# A nanobody against a sugar fermentation stimulation protein homolog

A surface that mixes hydrocarbon side chains with exposed polar groups poses a double problem: a binder must cover the former while compensating the latter for the water they lose. The site considered here, on the sugar fermentation stimulation protein homolog of Caldivirga maquilingensis, is such a surface, formed mostly by loops.

Target sequence: MLGFTINKPDVEGVFIKRINRFLGIGLINGVESLVHIHDPGRLKELLKPGIKFYAYHKDSGKTRFYLTAVDLGNELVLINSAIHNNVAAWLIENGLILKGYEVLRREPRFSGGRFDLMLKSPKGGYTMVEVKGVTLEEDGVAKFPDAPTLRGARHMIKLAKAIEEGYEAYVIFLVLRSNALLFTPNVSLDPRFSNALKYAIEHGVKVLAYKLALTRDWVLLPMGRVNVIL

Starting nanobody (VHH) sequence: EVQVVESGGGLVQPGGSLRLSCAASGFTFSEYVDVLGWYRQAPGNQHERVAIILKDGSTHYPDSVKGRFTISRDNAKNTGYLQMNSLKSEDTAVYYCATYRKYGGVAIPTYWGQGTQVTVSS

All structures and binding effects described here are computed predictions, not experimental measurements. Numbering runs sequentially along each chain and follows no antibody scheme. Replacements are always in the binder, within its recognition loops CDR1, CDR2 and CDR3.

## 1. Leu54→Thr + Pro109→Leu

Leu54 in CDR2 grazes target Asn227, and Pro109 in CDR3 grazes target Leu230. The pair of replacements is predicted to be severely damaging and is dropped. No reliable bound arrangement emerges, and such marginal starting contacts do not explain the loss.

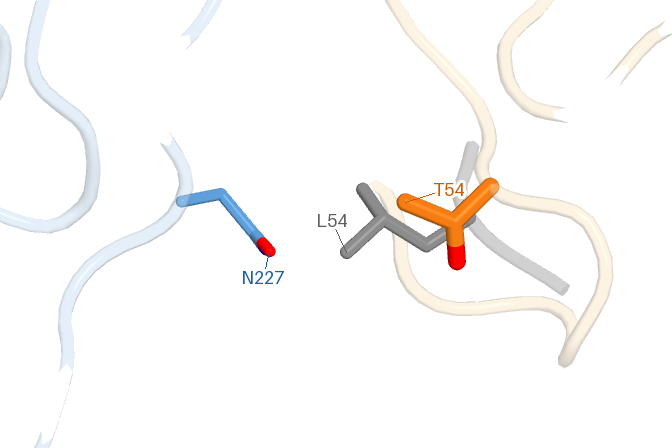
Leu54→Thr beside target Asn227, with the old side chain gray, the new one orange and the target blue. Here and below, any dashes link polar atoms that lie close in one sampled model; the description keeps to bonds found in a majority of the models.

## 2. Val106→Phe + Pro109→Glu

Val106 in CDR3 nestles against target Val207, Val228 and Leu230, with Pro109 at the edge of this patch. Computed binding goes down sharply, and the start remains the running best. The complex cannot be modelled with confidence. Extra bulk or a charge beside nonpolar groups could be responsible.

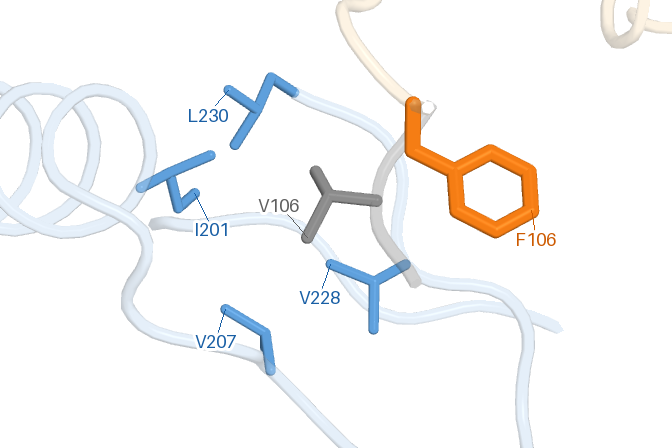
Val106→Phe, overlaid on the earlier pose, with target Ile201, Val207, Val228 and Leu230.

## 3. Ile52→Glu + Tyr100→Leu

Ile52 in CDR2 rests on target Leu182, and Tyr100 in CDR3 on target Ile229. The modelled interface deteriorates greatly, so neither replacement is kept. Their contacts are uncertain, but putting a carboxylate beside leucine and removing an aromatic face may both be costly.

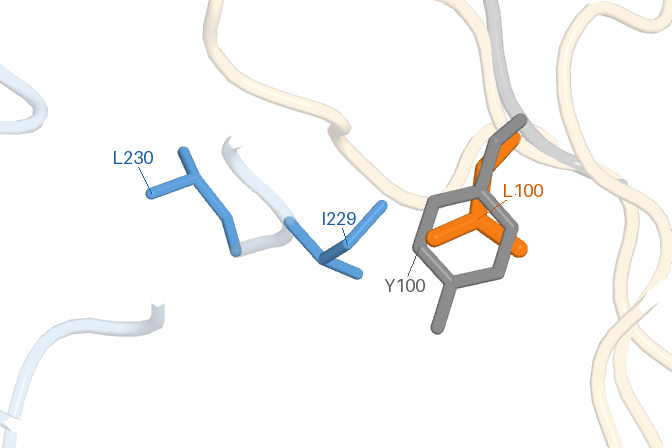
Tyr100→Leu, overlaid on the earlier pose, with target Ile229 and Leu230.

## 4. Leu54→Phe + Val106→Met

Leu54 only just reaches target Asn227, whereas Val106 sits among three aliphatic target residues. This combination is predicted to be highly damaging, and the start stands. With no dependable geometry, the cause is unclear, though flexible methionine may fit less well than compact valine.

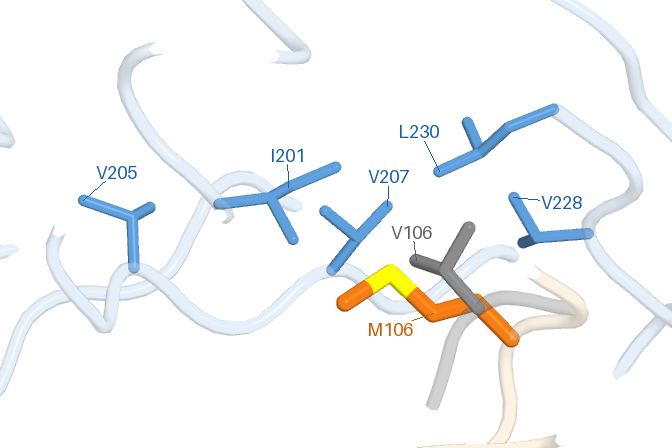
Val106→Met among target Ile201, Val205, Val207, Val228 and Leu230.

## 5. Ile52→Val + Gly104→His

Ile52 leans on target Leu182, and Gly104 in CDR3 brushes target Val207. The replacements are predicted to be tolerated, without clear gain, and are not adopted. Val52 keeps only a light touch on Leu182, while His104 meets target Gly204 and Lys206 and binder Tyr103 gains contact with target Ile201. Gains and losses may cancel.

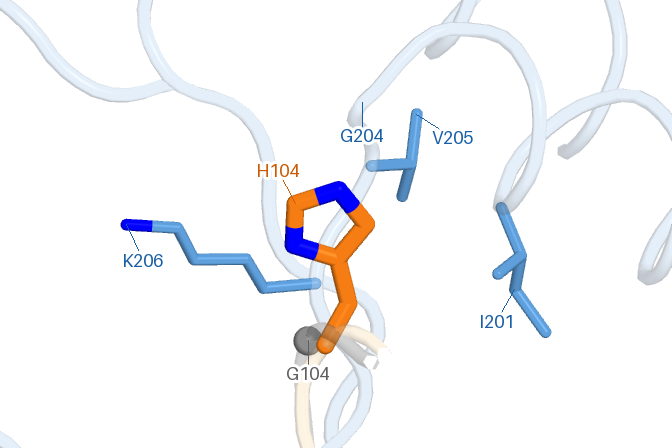
Gly104→His near target Ile201, Gly204, Val205 and Lys206.

## 6. Gly105→Arg + Val106→Ala

Gly105 skims target Val228, part of the patch that Val106 covers. Computed binding goes down steeply, leaving the start in place. No trustworthy pose results. Alanine may leave the patch underfilled, or the loop may need the backbone freedom of glycine.

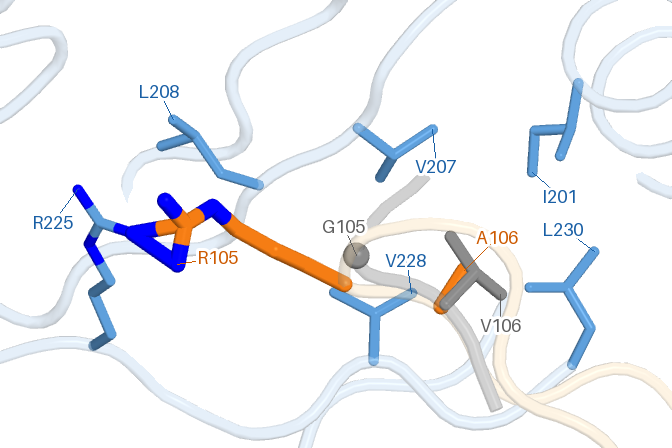
Gly105→Arg + Val106→Ala with target Ile201, Val207, Leu208, Arg225, Val228 and Leu230.

## 7. His60→Tyr + Lys102→Glu

His60 in CDR2 hydrogen-bonds to the backbone of target Asp139 and lies against target Leu181 and Leu182. Lys102 in CDR3 hydrogen-bonds to target Asn227. The modelled interface improves greatly, and this variant becomes the running best.

Tyr60 preserves the histidine's contacts and adds target Gly140 and Val141. Glu102 loses the bond to Asn227, and binder Ile52 loses its packing against Leu182. The larger ring probably helps by covering more surface while still satisfying the backbone, although the charge reversal at position 102 could also contribute.

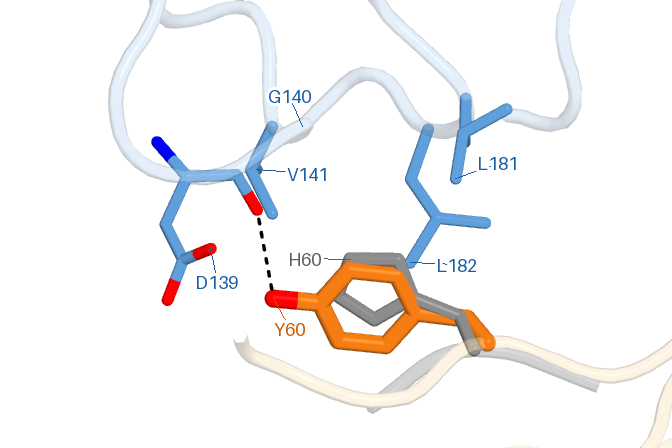
His60→Tyr with target Asp139, Gly140, Val141, Leu181 and Leu182.

## 8. Leu54→Phe + Ala107→Phe

Leu54 now contacts target Leu182 and Asn227. Ala107 in CDR3 touches target Ile229 and forms main-chain hydrogen bonds with target Val228 and Leu230. Computed binding goes up, and both replacements are carried forward.

Both rings lie against Asn227 and Ile229, and the main-chain bonds persist. Binder Ile52 also reaches Ile229, and binder Tyr103 meets target Ile201. Fuller burial of the target's terminal segment is a plausible reason. Since Phe54 is acceptable here, suspicion in trial 4 shifts toward Met106, although the backgrounds differ.

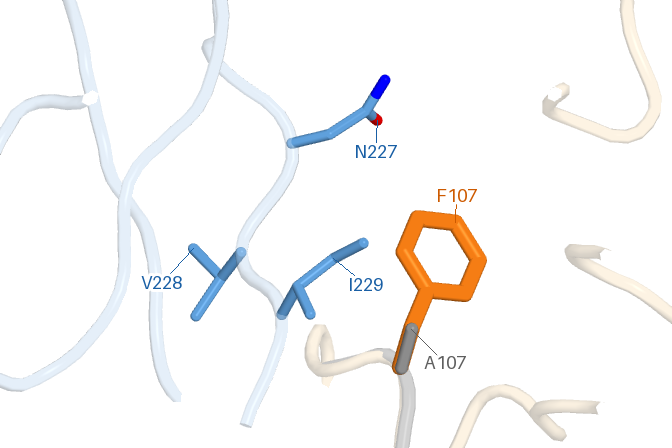
Ala107→Phe alongside target Asn227, Val228 and Ile229.

## 9. Val35→Ala + Tyr100→Phe

Val35 in CDR1 makes glancing contact with target Ile229, on which Tyr100 rests. The pair is predicted to be advantageous and joins the running best. Ala35 has no persistent target contact, Phe100 stays on Ile229, and binder Ile108 gains contact with target Leu230. A small repositioning of CDR3 may be involved, but neither replacement can be credited alone.

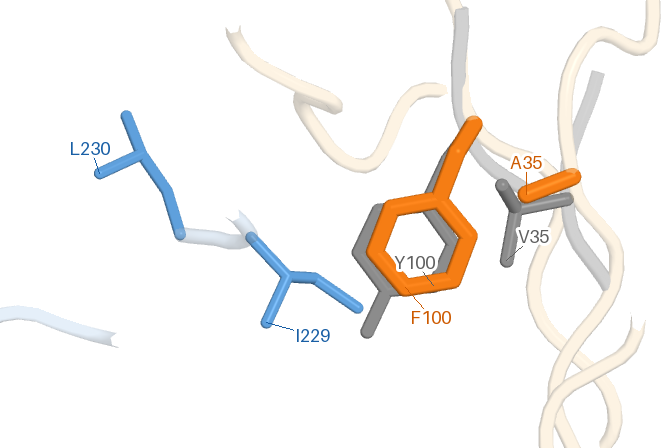
Val35→Ala + Tyr100→Phe with target Ile229 and Leu230.

## 10. Phe100→Tyr + Tyr103→Ile

Phe100 covers target Ile229, while Tyr103 in CDR3 now only brushes target Ile201. Computed binding is essentially unchanged, and the running best stays. Both new residues reproduce the old contacts, suggesting that a hydroxyl at position 100 matters little.

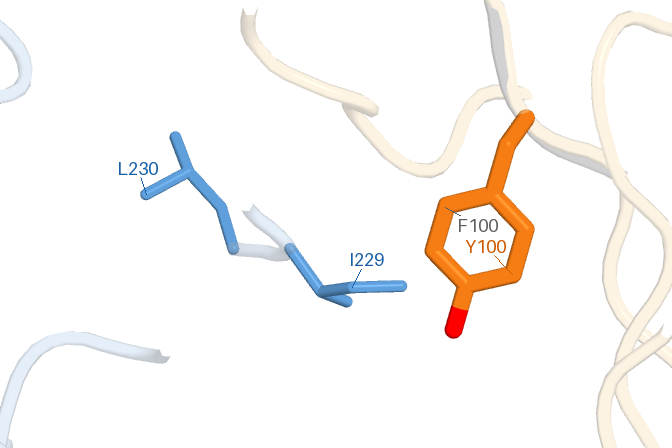
Phe100→Tyr beside target Ile229 and Leu230.

## 11. Phe100→Tyr + Tyr103→Arg

The same ring on target Ile229 and light contact with target Ile201 are altered, this time with a charge introduced. The modelled interface holds roughly steady, and the variant is set aside. Tyr100 remains on Ile229, while Arg103 finds no stable partner. Position 103 therefore appears peripheral.

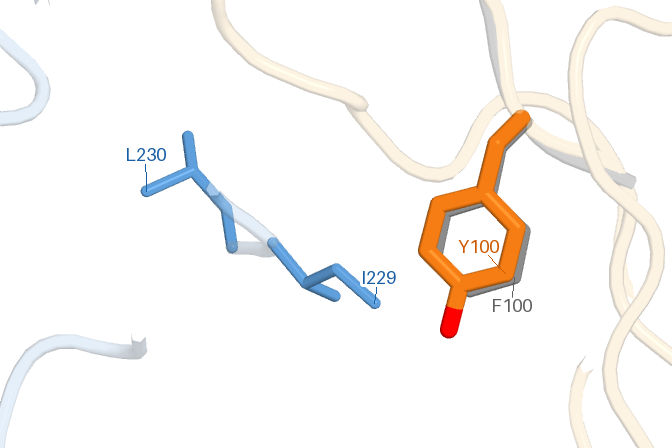
Phe100→Tyr with target Ile229 and Leu230.

## 12. Tyr103→Gly + Val106→Tyr

Tyr103 lies at the fringe of target Ile201, whereas Val106 engages target Ile201, Val207, Val228 and Leu230. Together the replacements are predicted to be damaging, and they are discarded. Tyr106 retains all four partners, Gly103 has none that last, and binder Pro109 loses its packing against Leu230. The bulky ring may displace the loop, or glycine may loosen it.

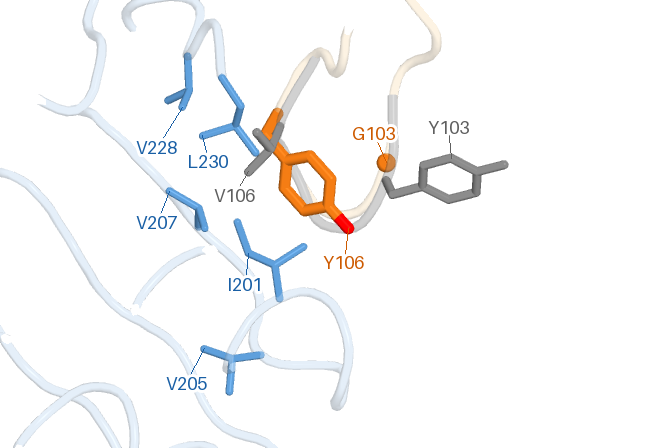
Tyr103→Gly + Val106→Tyr with target Ile201, Val205, Val207, Val228 and Leu230.

## 13. Tyr60→Phe + Phe100→Leu

Tyr60 bonds to the backbone of target Asp139 while covering four nearby residues, and Phe100 lies on target Ile229. Computed binding goes down, so the running best is retained. Phe60 keeps the packing but loses the hydrogen bond, Leu100 hardly reaches Ile229, and binder Pro109 no longer rests on target Leu230. Either the missing hydroxyl or the missing ring could account for the decline.

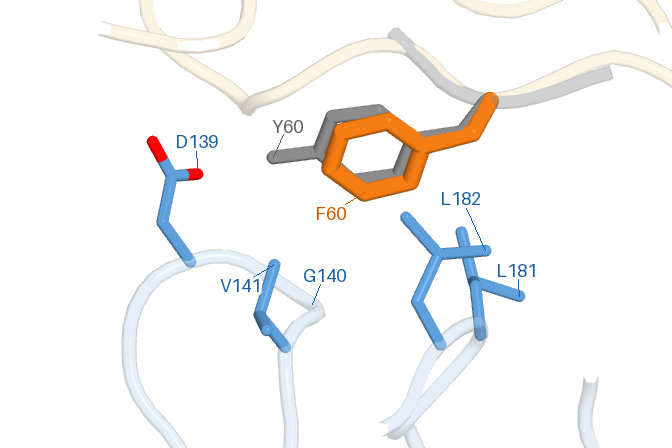
Tyr60→Phe among target Asp139, Gly140, Val141, Leu181 and Leu182.

## 14. Phe54→His + Phe100→His

In the running best, Phe54 contacts target Leu182 and Asn227, and Phe100 contacts target Ile229. The modelled interface deteriorates severely, and the pair is rejected. His54 gains a hydrogen bond to Asn227 but leaves Leu182, while His100 stays on Ile229. Burying two polar imidazoles probably costs more than one new bond repays.

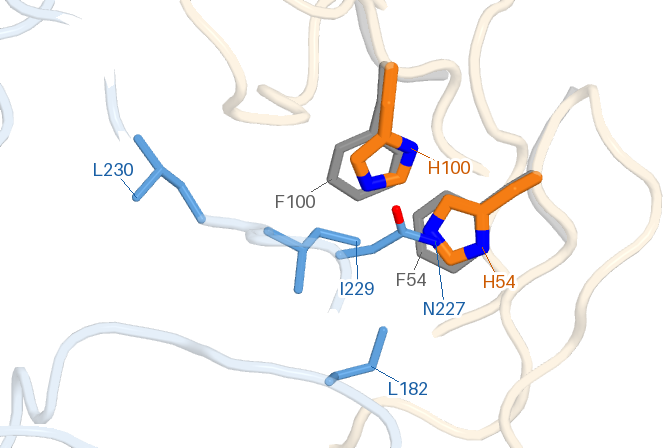
Phe54→His + Phe100→His with target Leu182, Asn227, Ile229 and Leu230.

## What the predictions favor

The overall best design comes from trial 9 and carries Val35→Ala + Leu54→Phe + His60→Tyr + Tyr100→Phe + Lys102→Glu + Ala107→Phe. Its interface is confidently modelled, and its predicted binding is far better than that of the start.

Final sequence: EVQVVESGGGLVQPGGSLRLSCAASGFTFSEYVDALGWYRQAPGNQHERVAIIFKDGSTYYPDSVKGRFTISRDNAKNTGYLQMNSLKSEDTAVYYCATFREYGGVFIPTYWGQGTQVTVSS

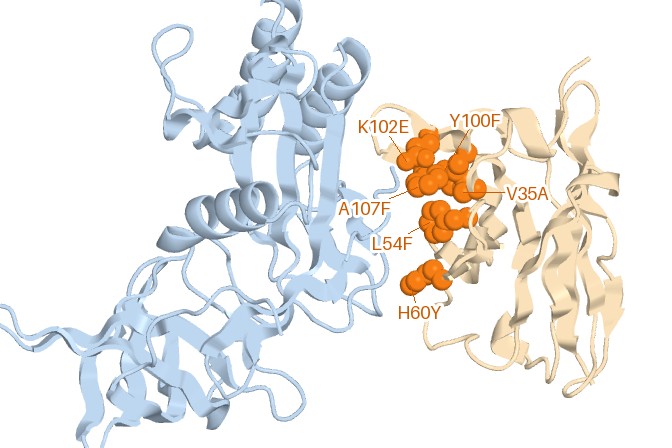
The whole final complex, with the target pale blue, the binder pale orange and side chains that differ from the start as orange spheres.

The predictions favor hydrogen bonds to the target's backbone, surrounded by nonpolar packing. Binder Gly104 pairs main chain to main chain with target Val207, as does binder Phe107 with target Val228 and Leu230. At binder position 60, tyrosine offers both a broad ring and a bond to the backbone of target Asp139.

Around target Asn227 and Ile229, the favored binder has phenylalanine at 54 and 107, phenylalanine or tyrosine at 100, and an aliphatic residue at 52. It keeps compact Val106 in the hydrophobic patch, with Ile108 and Pro109 against target Leu230, while position 103 accepts varied side chains.

Changes to avoid include resizing Val106, replacing Gly105 or Pro109, removing the hydroxyl of Tyr60, putting polar residues at 52 or 54, and putting leucine or histidine at 100. Each was tested alongside a second replacement, so these individual cautions remain inferences.